Interviewer: The target is an HNH nuclease domain-containing protein from a marine sediment metagenome.

Target sequence: MARKLKTIRKNCDKLYREIITVRDEGRCQWCQKNTGQAVHHIIPRSKSAVLFHDLLNLILLCTPCHFKYHKDEAAGIYWFETTFSARWEYLHYPICDEWGKKLPRRNIIKSSWKKSDYEEIELSLKEKLAELKG

Starting minibinder: QERLSFREIQEKAAEALAKRAGISPAEARRRLREVIEKVKRGEEFTSEQVKFFIAFVKDMYKVMLEQGALQ

Folding the sequences together gives this model.
Amino acid sequence: MARKLKTIRKNCDKLYREIITVRDEGRCQWCQKNTGQAVHHIIPRSKSAVLFHDLLNLILLCTPCHFKYHKDEAAGIYWFETTFSARWEYLHYPICDEWGKKLPRRNIIKSSWKKSDYEEIELSLKEKLAELKG
Amino acid sequence: QERLSFREIQEKAAEALAKRAGISPAEARRRLREVIEKVKRGEEFTSEQVKFFIAFVKDMYKVMLEQGALQ
Repeated sequence: MARKLKTIRKNCDKLYREIITVRDEGRCQWCQKNTGQAVHHIIPRSKSAVLFHDLLNLILLCTPCHFKYHKDEAAGIYWFETTFSARWEYLHYPICDEWGKKLPRRNIIKSSWKKSDYEEIELSLKEKLAELKG
Repeated sequence: QERLSFREIQEKAAEALAKRAGISPAEARRRLREVIEKVKRGEEFTSEQVKFFIAFVKDMYKVMLEQGALQ
């Protein structure tokens, strides 16, 4: 029997959280002191649904740093941009036009999401987790 | 040693994608140009264009790291 979309999406959530916890060694990436408690989306879903499951858009934070990022987004952005500059470019300005002018990623729009899209995401996440635990 | 411009990094990523996807460099550049124009105009991508774009920008990310273009 085919699985329901809600179940597939729930599994995707579980998978990316496990991947990020392993990748980030269970440690808050901002303070580097506390145990990681939350997987934070650098670009929120409201700005890009395409990036929601993108592992480069995800980072492990402790609860205090997670709240700090939300309370003072400018400080969080500065920290992330200066610490993970290649990921920052990937998330915001991944391409340029024919004259070398960088173009913002935010203009990528996908409004229709099918069950098969989430099944592809789930498979990709399963493969990545297996690679990390290898 | 030599650092590539952002445009040169993009050309290198397009060549890498063409090789990996089994399409000609000209076809990869054509598809890239189409998605660039949609980004400029804020137009919706098709599902195939989303897949193409994601694969391409991941190649961009890899080339950027290899070239030391970003910290």

Designer: All structures and binding outcomes here are computed predictions, and none has been checked by experiment.

Interviewer: The first mutant combines F45W, F53V and Y61W. Binder Phe45 contacts target Ile108 and Ile109; Phe53 meets target Pro94, Ile95 and Ile108; Tyr61 lies against target Leu56, Ala86, Arg87 and Tyr90. Would you predict a stronger or weaker binder?

Designer: Much weaker, with no reliable placement on the target. Resizing three aromatic residues may spoil the fit, but none can be singled out.

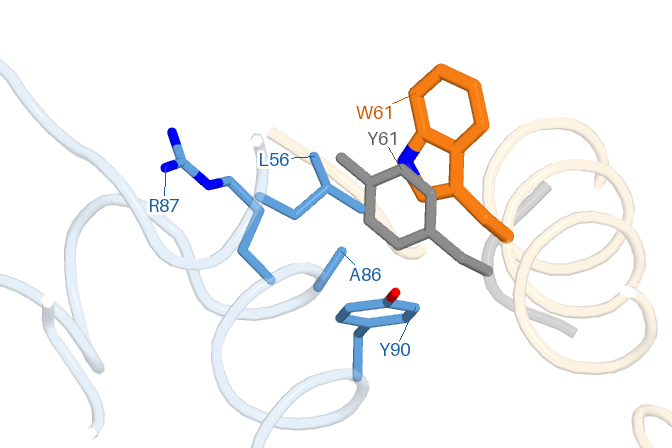
Y61W overlaid on the earlier pose near target Leu56, Ala86, Arg87 and Tyr90, with the old side chain gray, the new one orange and target residues blue. Dashes in these pictures mark polar contacts in a single prediction; the text goes by what most predictions agree on, which may be fewer bonds.

Interviewer: Next come I36N, V39N and L70I. On the target, Ile36 touches Asp97, Val39 touches Leu103 and Asn107, and Leu70 touches Ser85, Ala86 and Glu89. What is the expected outcome?

Designer: Probably diminished binding. Asn36 meets target Ile95, Asn39 meets target Arg106, and Ile70 keeps only Ala86. Polar amides may suit this partly greasy surface poorly, though the effects are entangled.

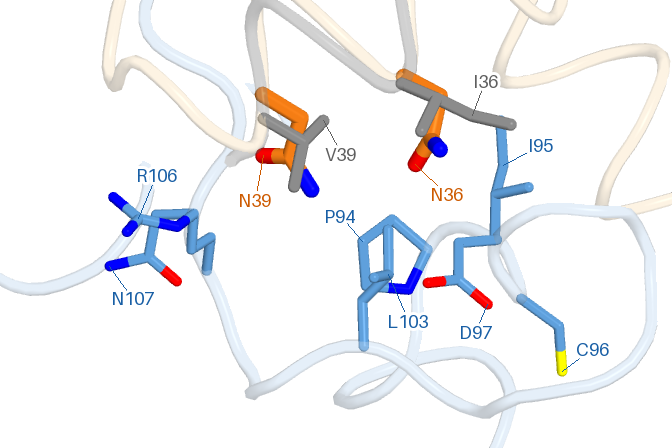
V39N and I36N near target Ile95, Asp97, Leu103, Arg106 and Asn107.

Interviewer: Take Q10F, E44Y and M64N. Binder Gln10 touches target Ile95 and hydrogen-bonds to the Cys96 backbone. Glu44 contacts target Ile109 and bonds to Ser111, while Met64 grazes target Glu89. How does predicted recognition change?

Designer: It worsens sharply, and no dependable complex emerges. Replacing hydrogen-bonding side chains with bulky rings is a plausible cause.

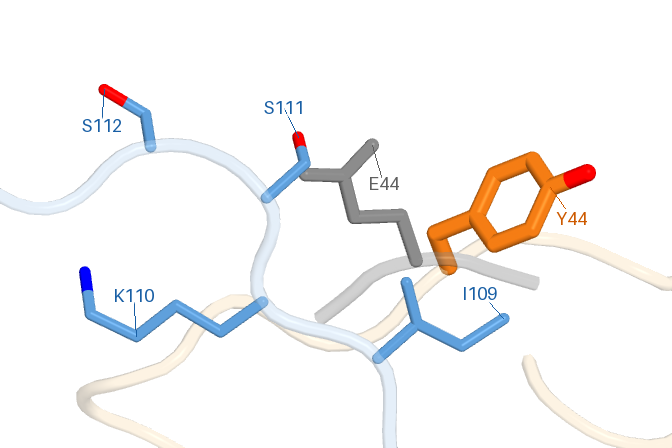
E44Y overlaid on the earlier pose near target Ile109, Lys110, Ser111 and Ser112.

Interviewer: Y61F removes the hydroxyl from the ring lying against target Leu56, Ala86, Arg87 and Tyr90. Stronger or weaker in the model?

Designer: Weaker. The ring keeps its neighbours, so local contacts don't explain it. Farther away, binder Val39 and Glu44 lose their hydrogen bonds to target Asn107 and Ser111.

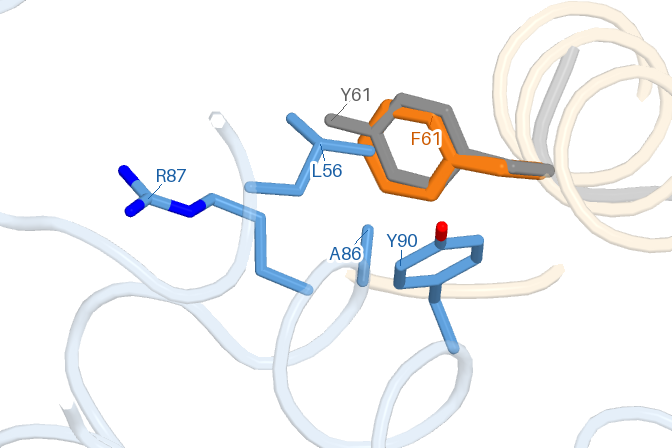
Y61F beside target Leu56, Ala86, Arg87 and Tyr90.

Interviewer: Now F6H, G42S and F53W. Binder Phe6 rests on target Pro94, Ile95, Cys96 and Lys102. Gly42 brushes target Asn107 and Ile109, and Phe53 meets Pro94, Ile95 and Ile108. What binding do you expect?

Designer: Probably diminished. His6 hydrogen-bonds to Lys102 but leaves Ile95, Ser42 makes no lasting contact, and Trp53 trades Pro94 for target Tyr93. The original phenylalanines may fit this hydrophobic stretch better.

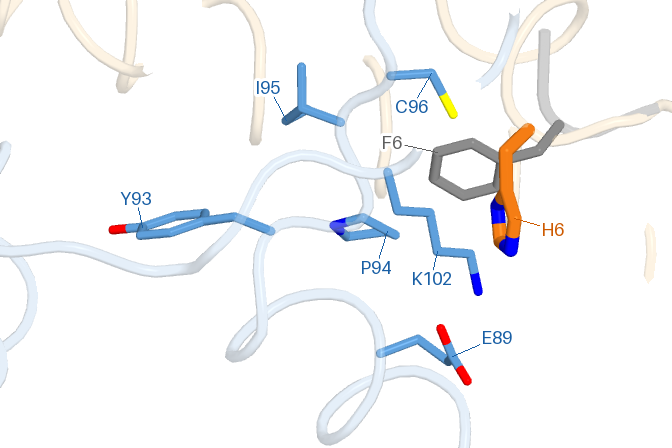
F6H near target Pro94, Ile95, Cys96 and Lys102.

Interviewer: K58P puts proline in the binder's third helix, where lysine leans on target Tyr90. What happens to predicted recognition?

Designer: It improves, making this the current lead. Pro58 only skims target Ser124, but binder Arg20 gains a salt bridge to target Glu127, and Tyr61 now reaches target Arg23 and Lys128. Proline tends to bend helices, so I suspect the gain comes from repositioning the binder.

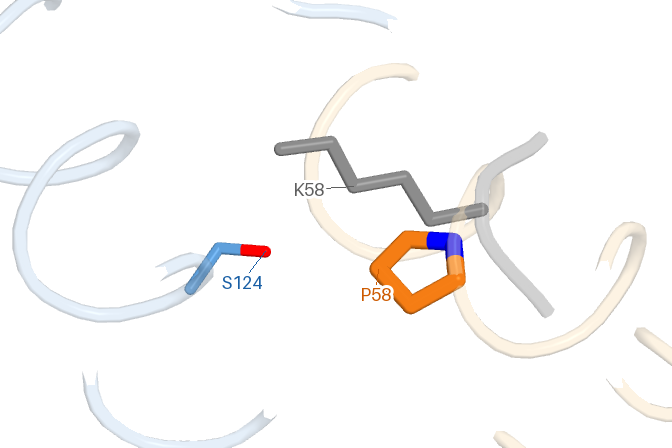
K58P near target Ser124, with the old binder overlaid on the new pose.

Interviewer: On that lead, Q10Y replaces the glutamine touching target Ile95 and bonding to the Cys96 backbone. Is the prediction stronger or weaker?

Designer: Far weaker. Tyr10 touches Cys96 without the hydrogen bond, and binder Phe6 loses target Tyr90, Pro94 and Ile95. The larger ring probably unsettles the first helix against this loop.

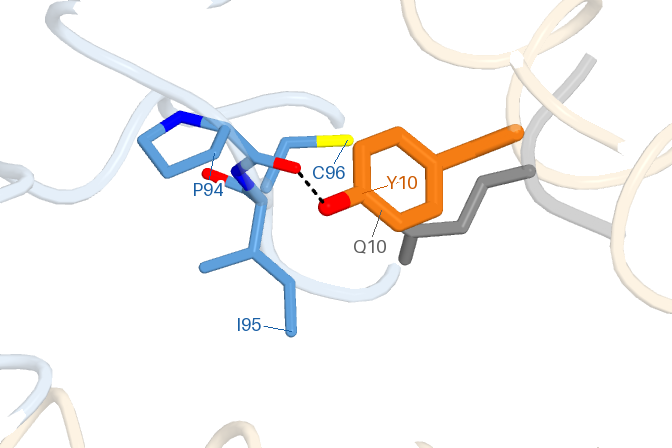
Q10Y beside target Pro94, Ile95 and Cys96.

Interviewer: Consider K51R, Y61E and K62R. Binder Lys51 touches target Glu120, Tyr61 contacts target Arg23, Leu56 and Lys128, and Lys62 pairs with target Glu131. What is the expected outcome?

Designer: Probably improved binding, and all three carry forward. Arg51 hydrogen-bonds to target Ser116 and forms a salt bridge with Asp117. Glu61 keeps Leu56 and pairs with Lys128, while Arg62 retains Glu131. Matching the charges along this target helix likely helps, though the credit is shared.

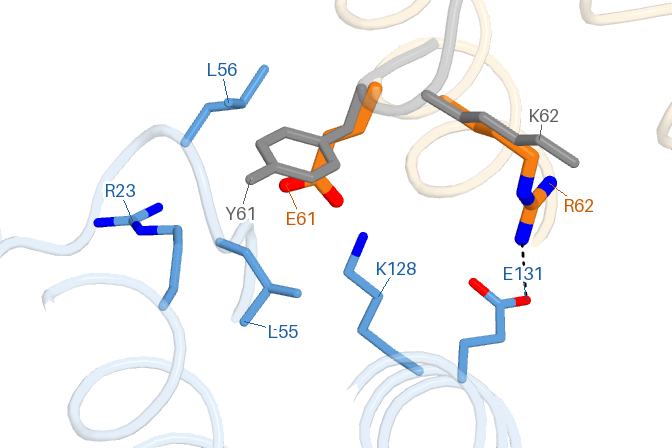
Y61E and K62R near target Arg23, Leu56, Lys128 and Glu131.

Interviewer: With Q10R, arginine replaces the glutamine nestled against target Ile95 and Cys96 and bonded to the latter's backbone. How does modelled recognition respond?

Designer: It worsens greatly. Arg10 bonds to the backbones of target Cys96 and Asp97, yet both it and binder Phe6 lose Ile95. As with tyrosine, a larger residue seems to disturb the surrounding packing, and hydrogen bonds don't compensate.

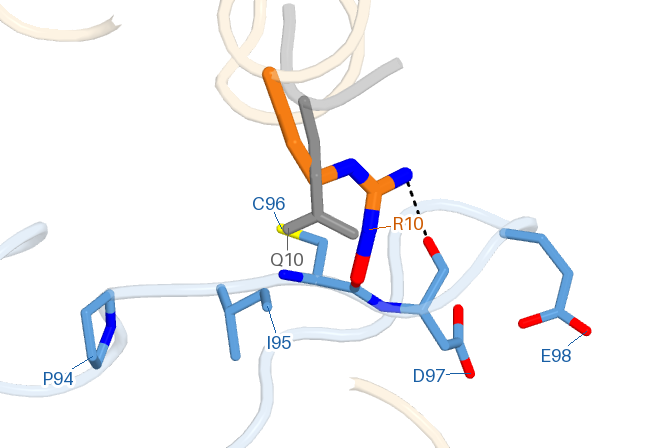
Q10R beside target Ile95, Cys96 and Asp97.

Interviewer: L70M changes a leucine in the binder's tail that now touches target Leu56 and Arg87. Would you predict stronger or weaker?

Designer: Weaker. Methionine reaches the same residues, so the contacts offer no clear explanation.

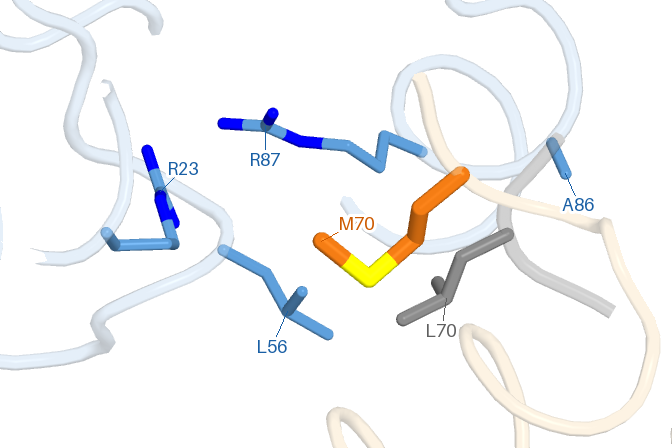
L70M near target Leu56 and Arg87.

Interviewer: Then V35L, M60Y and A69R. The original residues only graze target Ile95, Pro94 and Ala86, respectively. What do you expect for binding?

Designer: Probably greatly diminished. Leu35 and Arg69 remain peripheral. Tyr60 settles against target Tyr90, which binder Met64 loses, and Arg51 loses its salt bridge to target Asp117. Added bulk may shift the binder, but I can't assign blame.

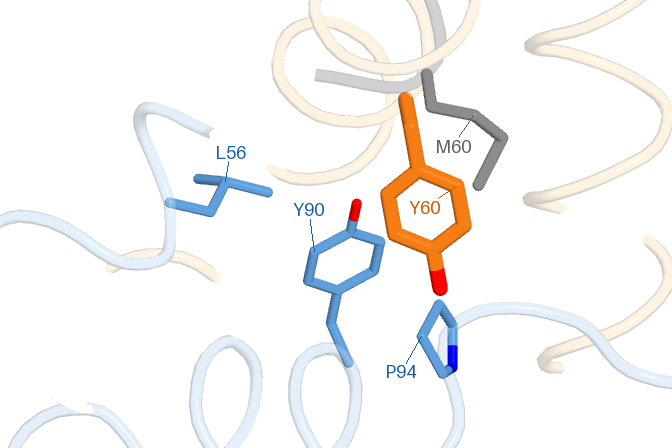
M60Y near target Leu56, Tyr90 and Pro94.

Interviewer: Another mutant has F6Y, E44Q and S47E. Binder Phe6 covers target Pro94 through Cys96, plus Lys102. Glu44 touches target Ile109 and Lys110 and bonds to Ser111's side chain and backbone. Ser47 bonds to Lys110. How is predicted recognition altered?

Designer: It worsens considerably. Tyr6 bonds to the target's Tyr93 backbone but leaves Pro94. Gln44 loses the Ser111 backbone bond, and Glu47 trades Lys110 for a salt bridge with target Lys114. The new polar contacts apparently don't repay the losses.

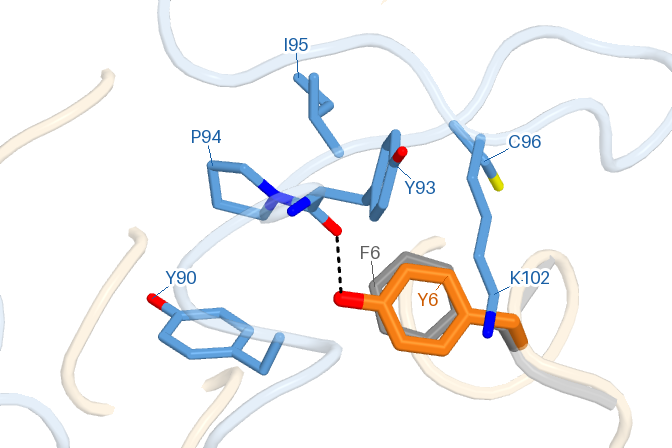
F6Y near target Tyr93, Pro94, Ile95, Cys96 and Lys102.

Interviewer: S47T adds a methyl to the serine that bonds to target Lys110. Stronger or weaker, as computed?

Designer: Weaker. Thr47 merely brushes target Lys110, Lys114, Ser116 and Asp117, and binder Arg51 switches from Asp117 to Glu120. The branch may keep the hydroxyl from lining up with a partner.

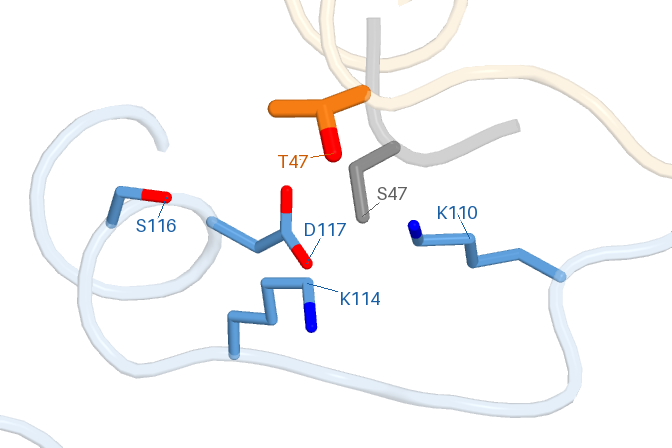
S47T among target Lys110, Lys114, Ser116 and Asp117.

Interviewer: R51M replaces the arginine that bonds to target Ser116 and pairs with Asp117. What is the expected result?

Designer: Probably diminished binding. Met51 lies against target Asp117, Glu120 and Ile121 without those polar interactions. This acidic patch seems to prefer a hydrogen-bond donor.

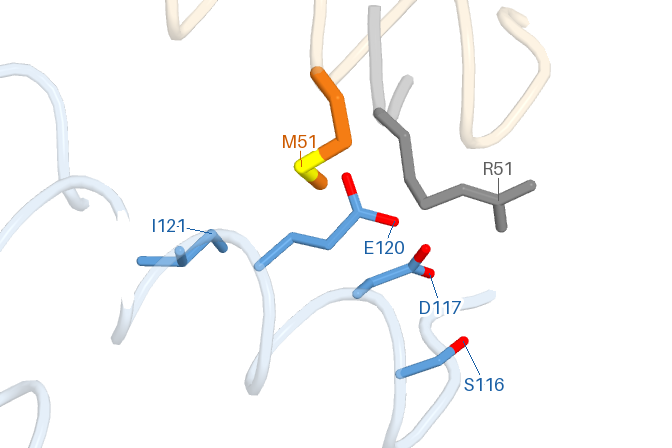
R51M near target Ser116, Asp117, Glu120 and Ile121.

Interviewer: What about R51H, V57K and P58Q? Binder Arg51 holds target Ser116 and Asp117, Val57 skims target Asp54 and Tyr90, and Pro58 skims target Ser124. How does predicted recognition change?

Designer: It improves, and this becomes the current lead. His51 hydrogen-bonds to Asp117 and touches Ser116 and Glu120. Lys57 stretches along target Tyr90 and Pro94, bonding to the proline's backbone. Gln58 bonds to both the side chain and backbone of Ser124. Turning marginal contacts into hydrogen bonds plausibly helps, though no substitution is isolated.

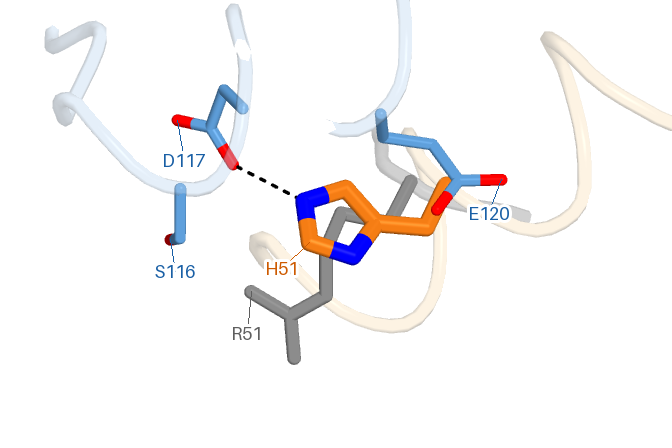
R51H near target Ser116, Asp117 and Glu120.

Interviewer: In this lead, binder Ser47 bonds to target Asp117. With S47V, would you predict stronger or weaker?

Designer: Weaker. Valine has no hydroxyl and only grazes target Lys114, Ser116 and Asp117. Taken with threonine, this suggests the site prefers a small, unbranched polar residue.

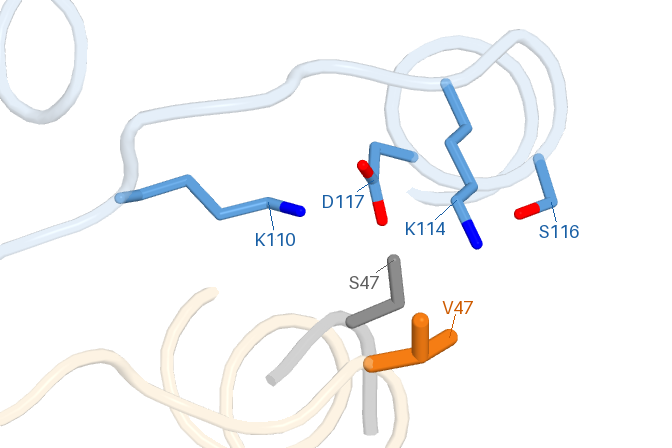
S47V among target Lys110, Lys114, Ser116 and Asp117.

Interviewer: V50A shortens the binder valine resting on target Lys110 and Trp113. What binding outcome do you expect?

Designer: Probably unchanged, so the current lead stays. Ala50 keeps Lys110 and loses Trp113, while binder Phe45 and Ser47 pick up Lys110, perhaps offsetting the loss.

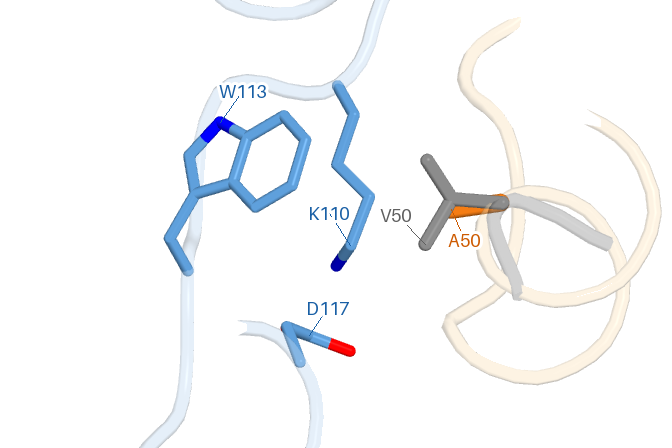
V50A near target Lys110, Trp113 and Asp117.

Interviewer: Now A21Q, E44V and H51R. Binder Ala21 has no persistent target contact, Glu44 lies along target Ile109 to Ser111 and bonds to the serine, and His51 bonds to target Asp117. What happens to modelled recognition?

Designer: It worsens. Gln21 stays unengaged, Val44 loses Ser111, and Arg51 touches only target Glu120. The missing hydrogen bonds are a likely cause, but arginine appeared in an earlier lead, so I wouldn't blame it alone.

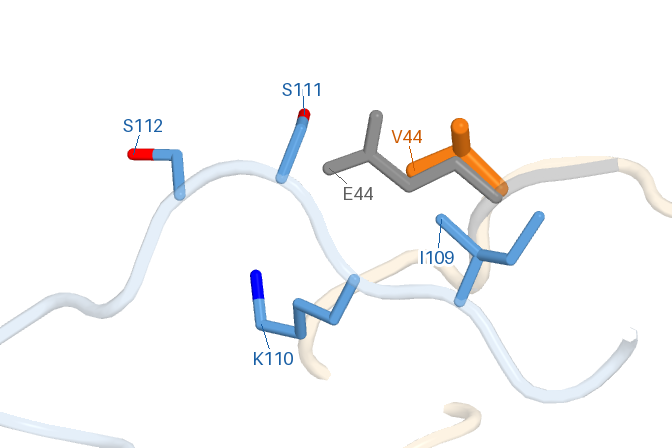
E44V beside target Ile109, Lys110, Ser111 and Ser112.

Interviewer: Which design comes out best overall?

Designer: The mutant that introduced His51, Lys57 and Gln58. Relative to the start, it carries K51H, V57K, K58Q, Y61E and K62R, all in the third helix. Its modelled interface is confident, and it is predicted to bind far better.

Final sequence: QERLSFREIQEKAAEALAKRAGISPAEARRRLREVIEKVKRGEEFTSEQVHFFIAFKQDMERVMLEQGALQ

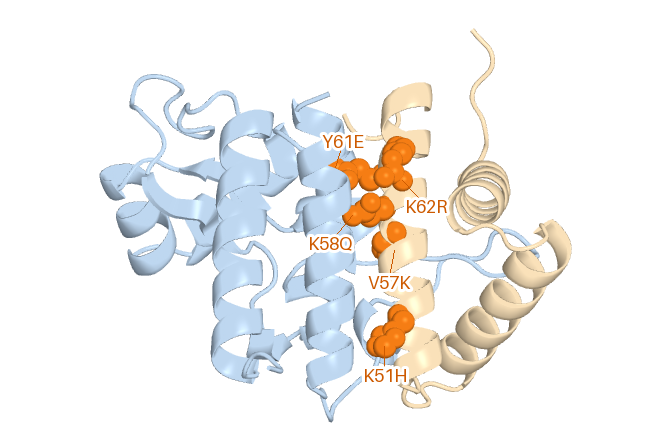
The whole final complex, with the target pale blue, the binder pale orange and side chains that differ from the start as orange spheres.

Interviewer: What does this target want from a binder?

Designer: The predictions favor hydrophobic cover for the target loops around Pro94, Ile95, Leu103 and Ile108, supplied by binder Phe6, Ile36, Val39, Phe45 and Phe53. They favor glutamine at binder position 10, bonding to the target's Cys96 backbone, and glutamate at 44, bonding to target Ser111.

Along the third helix, they favor polar partners: a small serine at 47 and a donor such as histidine at 51 for target Asp117, lysine at 57 for the Pro94 backbone, and glutamine at 58 for Ser124. Binder Glu61, Arg62 and Arg20 complement target Lys128, Glu131 and Glu127. Several of these arrived together, so their individual worth is uncertain. Binder position 50 tolerates alanine.

The predictions disfavor larger residues at binder position 10, branching at 47, methionine at 51 or 70, and new polar contacts that come at the expense of packing around target Pro94 and Ile95.